Engineer: The target is PLAT domain-containing protein 3 from Arabidopsis thaliana.

Target sequence: MSLRLYDSYGQDAVISDLVSWGGLMGPFHDYFERGNLDIFSGLGSCLSGPVCAMNLTSDGSGDHHGWYCNYVEVTMSESRRRSCSQEKFEVEQWLARDASPYEL

Starting binder: GKHRHKNSFFFRIRASEGLSKKMQKKAEKVRKGKDKIFEEAMDIVEKEEEEEELSEDERIERLHRIFVRKMRKFLKSL

Backbone model:
């Protein structure tokens, strides 16, 4: 699964493979599976403002059934700010290989 | 404008269908725990900088490493 984030200033941050990039669940966790909570953390490209849109895309690895995504919550922090920007994208749909972009 | 440094990202992604009350409580614990752990990581980095200043990229990388270590331990304890 890959994720692209956008701000309102035309910047984006691309994560090509969420699990390898920053999966925080244990080594036996099944990411992107029904009933699971998936947690990721990592470093990415600089954004100029809070995230306002995202695109969640399957890379074709794993089951072809897709899965039902409730939400994607994104927290972004800078090195010196104790406050973070947080955005929640209510998805509420089945995701297959080529998911549409989600906007706030 | 100047080139900005890297950002740190934390994602919480939830698939519904079949989530138990136990799993819903776990998700809330994760939300609260991440905020506390981020504050702890910031405190540690600020103390480390009392002895040696870090570049912005070094600071965000150090901060994130501390955060990930604490988050992994926290998630295993749930």
């Amino acid at each position: 699964m890959s994720l692209r984030l956008y701000d309102s200033y035309g910047q984006d941050a691309v994560i090509s493979d969420l699990v390898s990039w920053g999966g925080l669940m244990g080594p036996f966790h099944d990411y992107f599976e029904r009933g699971n909570l998936d947690i990721f953390s990592g470093l990415g490209s600089c954004l100029s403002g809070p995230v306002c849109a995202m695109n969640l895309t399957s890379d074709g690895s794993g089951d072809h059934h897709g899965w039902y995504c409730n939400y994607v919550e994104v927290t972004m922090s800078e090195s010196r700010r104790r406050s973070c920007s947080q955005e929640k994208f209510e998805v509420e749909q089945w995701l297959a290989r080529d998911a549409s972009p989600y906007e706030l | 404008g100047k080139h900005r440094h890297k950002n740190s990202f934390f994602f919480r992604i939830r698939a519904s269908e079949g989530l138990s009350k136990k799993m819903q409580k776990k998700a809330e614990k994760v939300r609260k725990g991440k905020d506390k752990i981020f504050e702890e990581a910031m405190d540690i980095v600020e103390k480390e900088e009392e002895e040696e200043e870090l570049s912005e990229d070094e600071r965000i990388e150090r901060l994130h490493r501390i955060f990930v270590r604490k988050m992994r331990k926290f998630l295993k304890s749930l």

Analyst: All structures and binding effects discussed here are computed, not measured.

Engineer: The first step is p.Ala15Glu, in the binder's strand. What happens?

Analyst: It is predicted to bind slightly more weakly, so the starting design remains the current lead. Ala15 pairs its backbone with target Asn36 and rests against target Trp67. Glutamate gives up both for target Asn70, which suggests that a long, charged side chain fits poorly beside that aromatic ring.

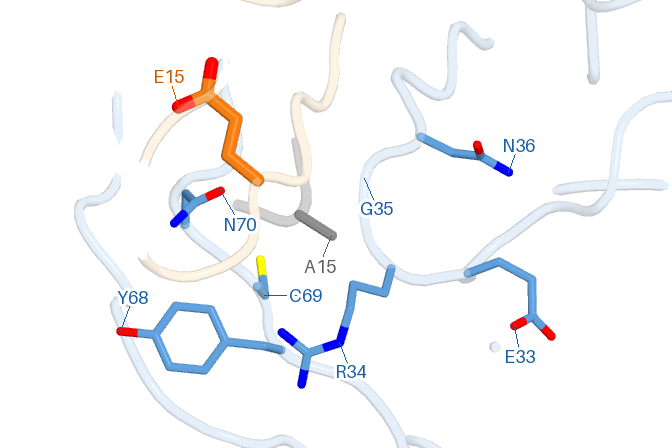
Binder p.Ala15Glu, with the old side chain gray, the new one orange, and target residues including Asn36 and Asn70 blue. The close-ups each come from a single predicted structure, whose polar contacts are dashed; only those that persist from model to model count as bonds in the text.

Engineer: What about p.Phe11Leu and p.Arg14Asn in the strand, p.Glu17Lys in the following loop and p.His64Ser in helix 2?

Analyst: The prediction is about level, and none is kept. Leu11 reaches less of the target's hydrophobic pocket, while Asn14 adds a hydrogen bond to target Asn70. Lys17 loses the salt bridge to target Arg34, and Ser64 loses hydrogen bonds to target Ser41 and Gly42. Gains and losses may cancel.

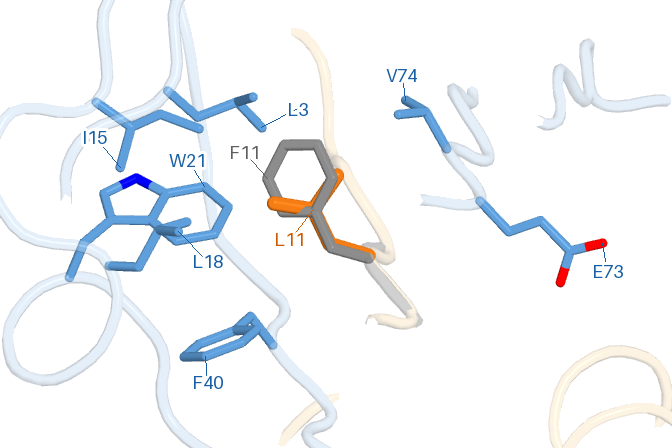
Binder p.Phe11Leu among target Leu3, Ile15, Leu18, Trp21 and Phe40.

Engineer: And p.Phe10Ile, in the strand?

Analyst: It is computed to be neutral and is dropped. Phe10 touches target Ile39 and pairs with target Thr75. Ile10 instead pairs with target Gly42 and faces the target's Leu5, Ile15 and Trp21. Those partners previously belonged to its neighbors, so the strand appears to slide without a net benefit.

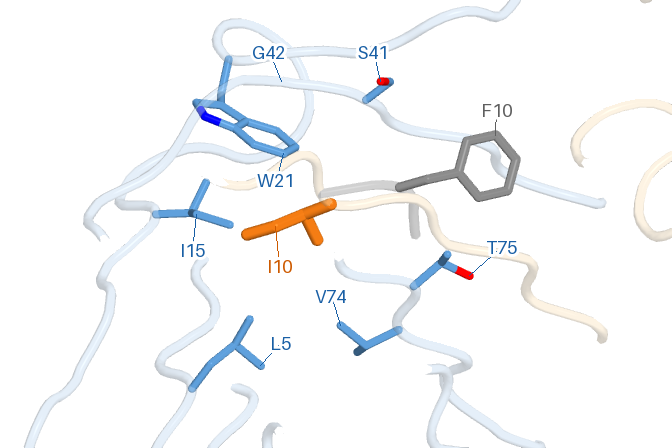
Binder p.Phe10Ile with target Leu5, Ile15, Trp21, Gly42 and Thr75.

Engineer: How do p.Arg14Leu in the strand, p.Ser16Asp in the loop and p.Arg59Glu in helix 2 fare together?

Analyst: They come out ahead in the prediction and form the current lead. Leu14 keeps the backbone pairing with target Asn70 and Tyr71 and adds nonpolar contact with target Leu37. Asp16 loses serine's hydrogen bond to target Asn70. Glu59 replaces a positive charge near target Arg80 with a salt bridge. Positions 14 and 59 are both plausible contributors, but this step cannot separate them.

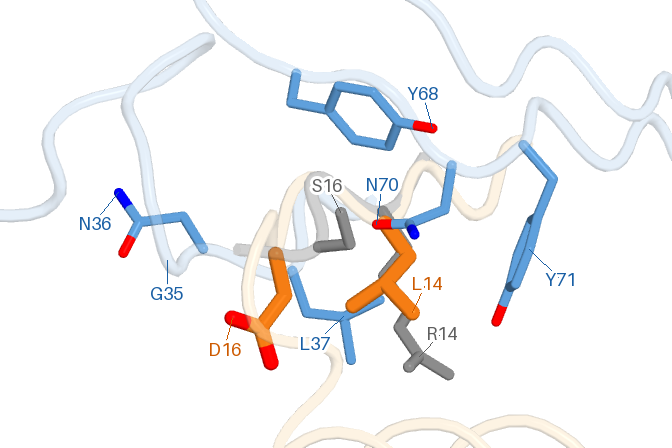
Binder p.Arg14Leu and p.Ser16Asp beside target Leu37, Asn70 and Tyr71.

Engineer: What does p.Phe11Leu do alone on that design?

Analyst: It is predicted to bind more tightly and is carried forward. Leucine retains the target's Leu3, Trp21, Phe40 and Val74 but no longer reaches its Leu5, Ile15 or Leu18. The shrinking contact does not explain the gain, though a smaller hydrophobic side chain might sit more comfortably in this pocket.

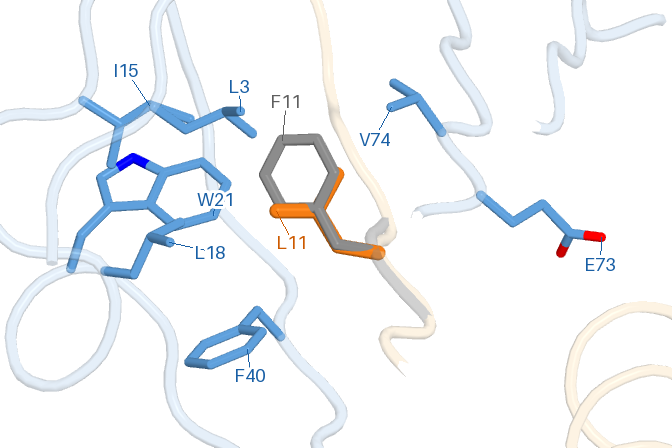
Binder p.Phe11Leu with target Leu3, Trp21, Phe40 and Val74.

Engineer: Next is p.Arg72Ile, in helix 2.

Analyst: Predicted binding hardly changes, so Arg72 stays. Isoleucine still lies against target Leu24 but cannot hydrogen bond to the backbone of target Gly23. That bond seems dispensable.

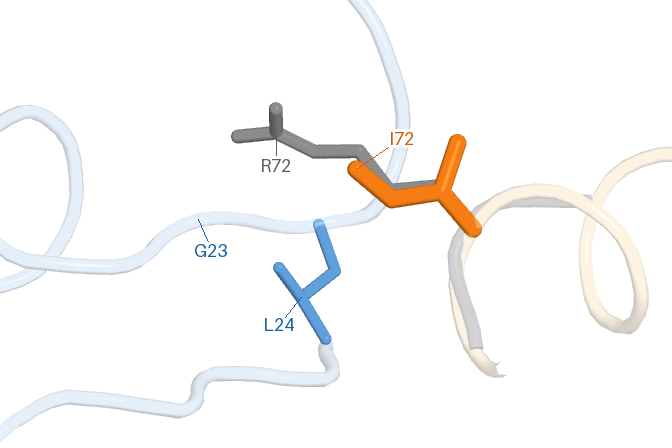
Binder p.Arg72Ile next to target Gly23 and Leu24.

Engineer: What about p.Leu14Met and p.Asp16Ser, with p.Met23Leu in helix 1 and p.Glu56Asp in helix 2?

Analyst: The set is computed to be slightly favorable and becomes the current lead. Met14 keeps leucine's partners, the restored Ser16 keeps the backbone bond to target Asn70, and binder position 23 remains peripheral. Where Glu56 only touched target Arg80, Asp56 forms a salt bridge, as does binder Glu49. Better charge pairing may help, although no mutation is isolated.

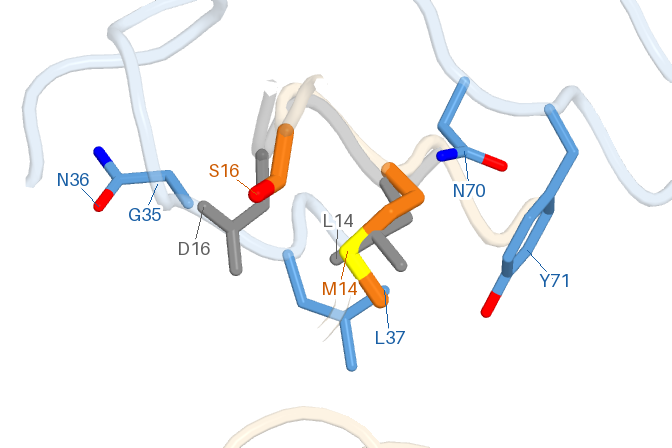
Binder p.Leu14Met and p.Asp16Ser near target Gly35, Leu37, Asn70 and Tyr71.

Engineer: Then p.Phe9Thr and p.Leu11Asn in the strand, with p.Glu39Asp and p.Asp56Leu in the helices?

Analyst: That design comes out far behind in the prediction and is discarded. Phe9 and Leu11 fill a hydrophobic stretch around target Trp21. Their polar replacements leave it, their backbone pairing with target Gly42 and Phe40 disappears, and the binder shifts. Positions 39 and 56 also lose salt bridges to target Arg82 and Arg80. Losing the nonpolar anchors is a likely cause, but the lost bridges could contribute.

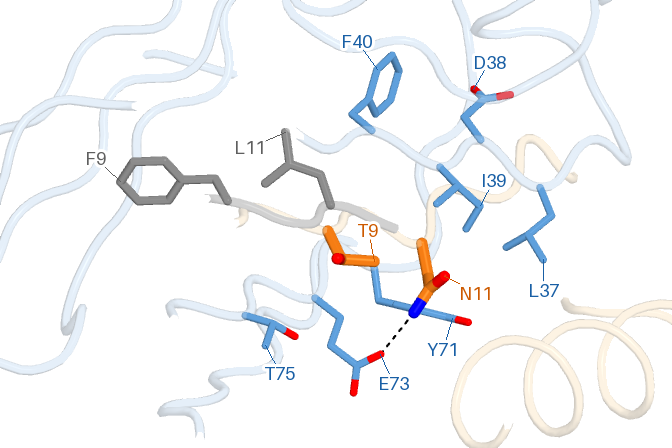
Binder p.Phe9Thr and p.Leu11Asn, with the old binder overlaid on the new pose, near target Leu37, Ile39, Phe40 and Glu73.

Engineer: How does p.Met14Asn do by itself?

Analyst: It is predicted to bind much more weakly, so Met14 stays. Asparagine preserves the backbone pairing with target Asn70 and Tyr71 but loses target Leu37, suggesting that a longer, nonpolar side chain suits this spot. Asn14 also appeared in an earlier neutral combination, but there it replaced an arginine that likewise missed target Leu37.

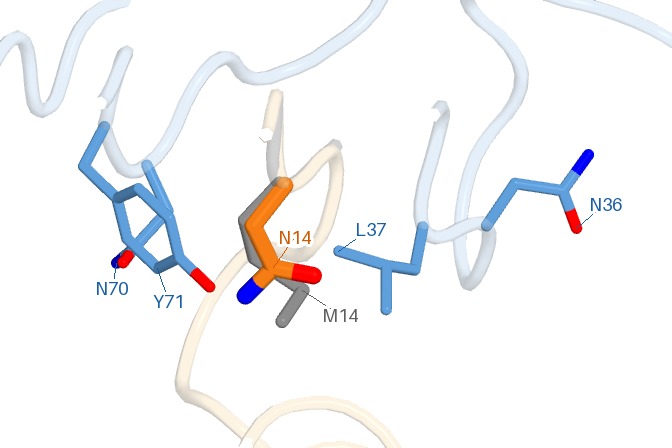
Binder p.Met14Asn with target Asn36, Leu37, Asn70 and Tyr71.

Engineer: Suppose the strand takes p.Arg12Tyr and p.Met14Trp, and the helices p.Glu46Ser and p.Ile60Tyr?

Analyst: This is computed to be strongly unfavorable, and the current lead stands. Tyr12 gains contact with target Leu37 and Tyr71 but forfeits the salt bridge to target Glu73. Trp14 loses backbone pairing with target Tyr71, and Ser46 loses the bridge to target Arg82. New hydrogen bonds from Tyr60 to target Ser77 apparently cannot compensate, though the blame cannot be assigned to one mutation.

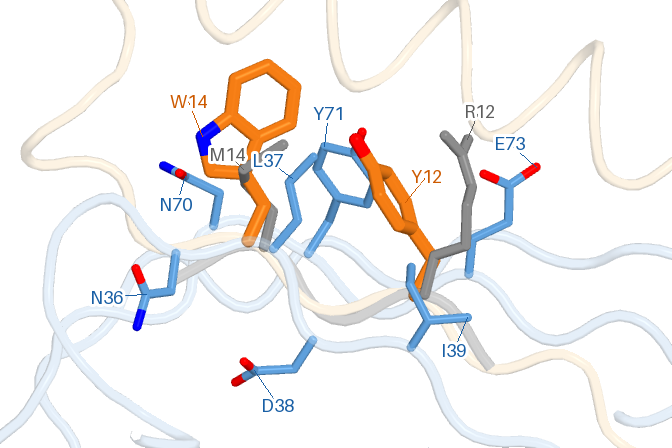
Binder p.Arg12Tyr and p.Met14Trp beside target Leu37, Ile39, Tyr71 and Glu73.

Engineer: And p.Ser8Phe, early in the strand?

Analyst: It ties with the current lead in the prediction and is not adopted. The backbone bond to target Ser77 persists, and the ring now leans on that residue. Elsewhere, binder Glu59 loses its bridge to target Arg80, possibly offsetting the added contact.

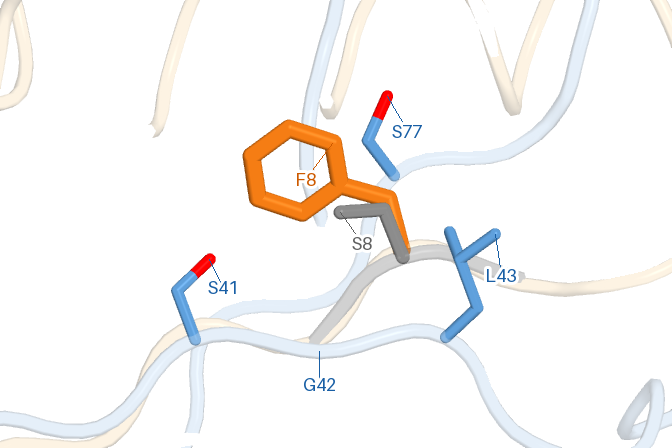
Binder p.Ser8Phe with target Ser41, Gly42, Leu43 and Ser77.

Engineer: What comes of p.His5Asn in the opening loop, plus p.Ala15Pro and p.Glu59Arg?

Analyst: Computed binding is about the same, so none carries forward. Asn5 gains backbone pairing with target Cys46. Pro15, which has no amide hydrogen, loses pairing with target Gly35 and Asn36 but nestles against target Phe32 and Trp67. Arg59 puts a positive charge back beside target Arg80. Opposing effects could be hidden here.

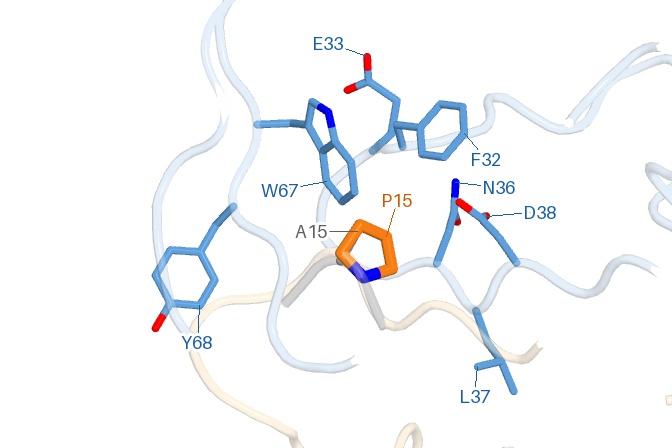
Binder p.Ala15Pro among target Phe32, Glu33, Asn36 and Trp67.

Engineer: How about p.Arg12Tyr and p.Ile13Trp in the strand, with p.Lys26Trp and p.His64Thr in the helices?

Analyst: The design is predicted to bind far more weakly and is set aside. The binder repositions: Tyr12 enters the pocket that held Leu11, while Trp13 abandons the target's Phe40, Trp67 and Val72 for the face around its Glu73. Trp26 gains nonpolar contacts, and Thr64 loses target Ser41. The bulky strand residues may be driving a poorer alignment with the target's strands.

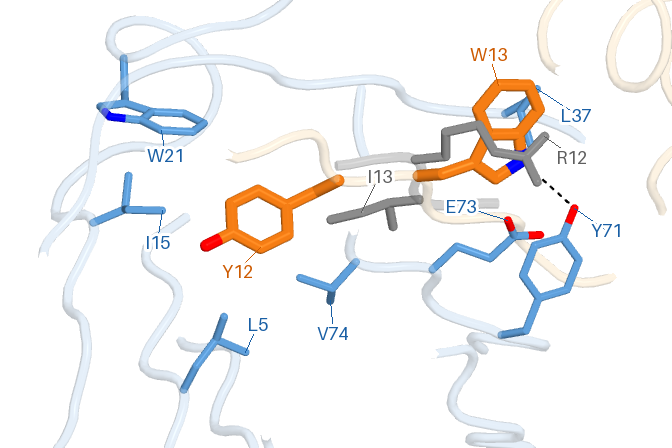
Binder p.Arg12Tyr and p.Ile13Trp, with the old binder overlaid on the new pose, near target Trp21, Leu37, Tyr71 and Glu73.

Engineer: What does p.Glu59Arg do alone?

Analyst: It comes out behind in the prediction, so Glu59 stays. Arginine hydrogen bonds to the backbone of target Ser79, but the salt bridge to target Arg80 gives way to neighboring like charges. Repulsion is the likely cost, and the accompanying mutations may have masked it when Arg59 came with Asn5 and Pro15.

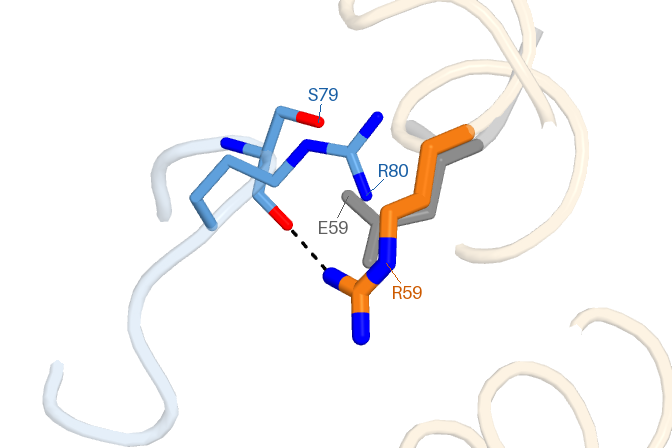
Binder p.Glu59Arg beside target Ser79 and Arg80.

Engineer: And p.Val68Ser, in helix 2?

Analyst: The prediction shows no real change, and Val68 is retained. Valine sits against target Leu24, which serine only grazes, so this contact seems to contribute little.

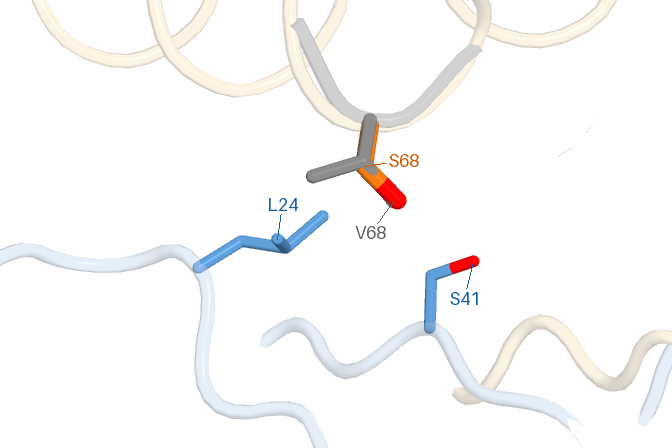
Binder p.Val68Ser near target Leu24 and Ser41.

Engineer: What about p.Arg12Phe, with p.Met42Tyr in helix 1 and p.Leu78Gln at the binder's tail?

Analyst: The combination is computed to be unfavorable and is not kept. Phe12 leaves target Glu73 for the pocket around target Trp21 as the binder shifts. Tyr42 adds a hydrogen bond to the backbone of target Arg80, and binder position 78 makes no lasting contact either way. An aromatic residue at 12 may compete for the pocket, though it is never tested alone.

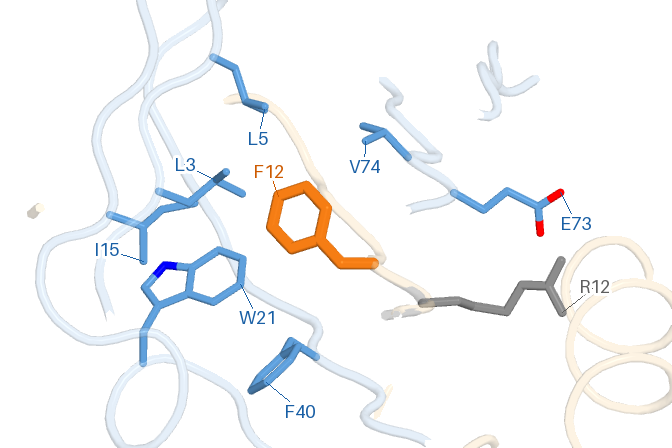
Binder p.Arg12Phe with target Leu3, Trp21, Phe40, Glu73 and Val74.

Engineer: Which design is best overall?

Analyst: The one from the seventh step, which differs from the start by p.Phe11Leu, p.Arg14Met, p.Met23Leu, p.Glu56Asp and p.Arg59Glu. It is predicted to bind far more tightly than the starting binder, with a confidently modelled interface.

Final binder: GKHRHKNSFFLRIMASEGLSKKLQKKAEKVRKGKDKIFEEAMDIVEKEEEEEELSDDEEIERLHRIFVRKMRKFLKSL

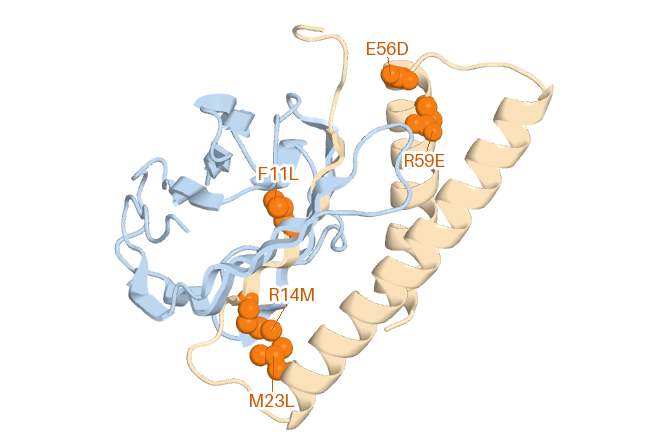
The whole final complex, with the target pale blue, the binder pale orange and side chains that differ from the start as orange spheres.

Engineer: So what does this target want from a binder?

Analyst: The predictions favor a strand, binder residues 7 to 15, whose backbone pairs with target strands on both sides. One face should be hydrophobic: Phe9, Leu11 and Ile13 meet the surface lined by target Trp21, Phe40 and Trp67, with leucine preferred to phenylalanine at 11. Alanine does slightly better than glutamate at 15. On the other face, binder Arg12 pairs with target Glu73, and methionine or leucine at 14 reaches target Leu37.

From the helices, the predictions favor acidic side chains: binder Glu49, Asp56 and Glu59 around target Arg80, and binder Glu39, Asp43 and Glu46 around target Arg82. Of these, only Glu59 is supported by a mutation made alone. Binder positions 8, 10, 68 and 72 tolerate the substitutions tried without benefiting.

The clearest things to avoid are asparagine at binder position 14 and arginine at 59. On the less direct evidence of combined mutations, the predictions also disfavor polar residues at 9 and 11 and large aromatics at 12 to 14.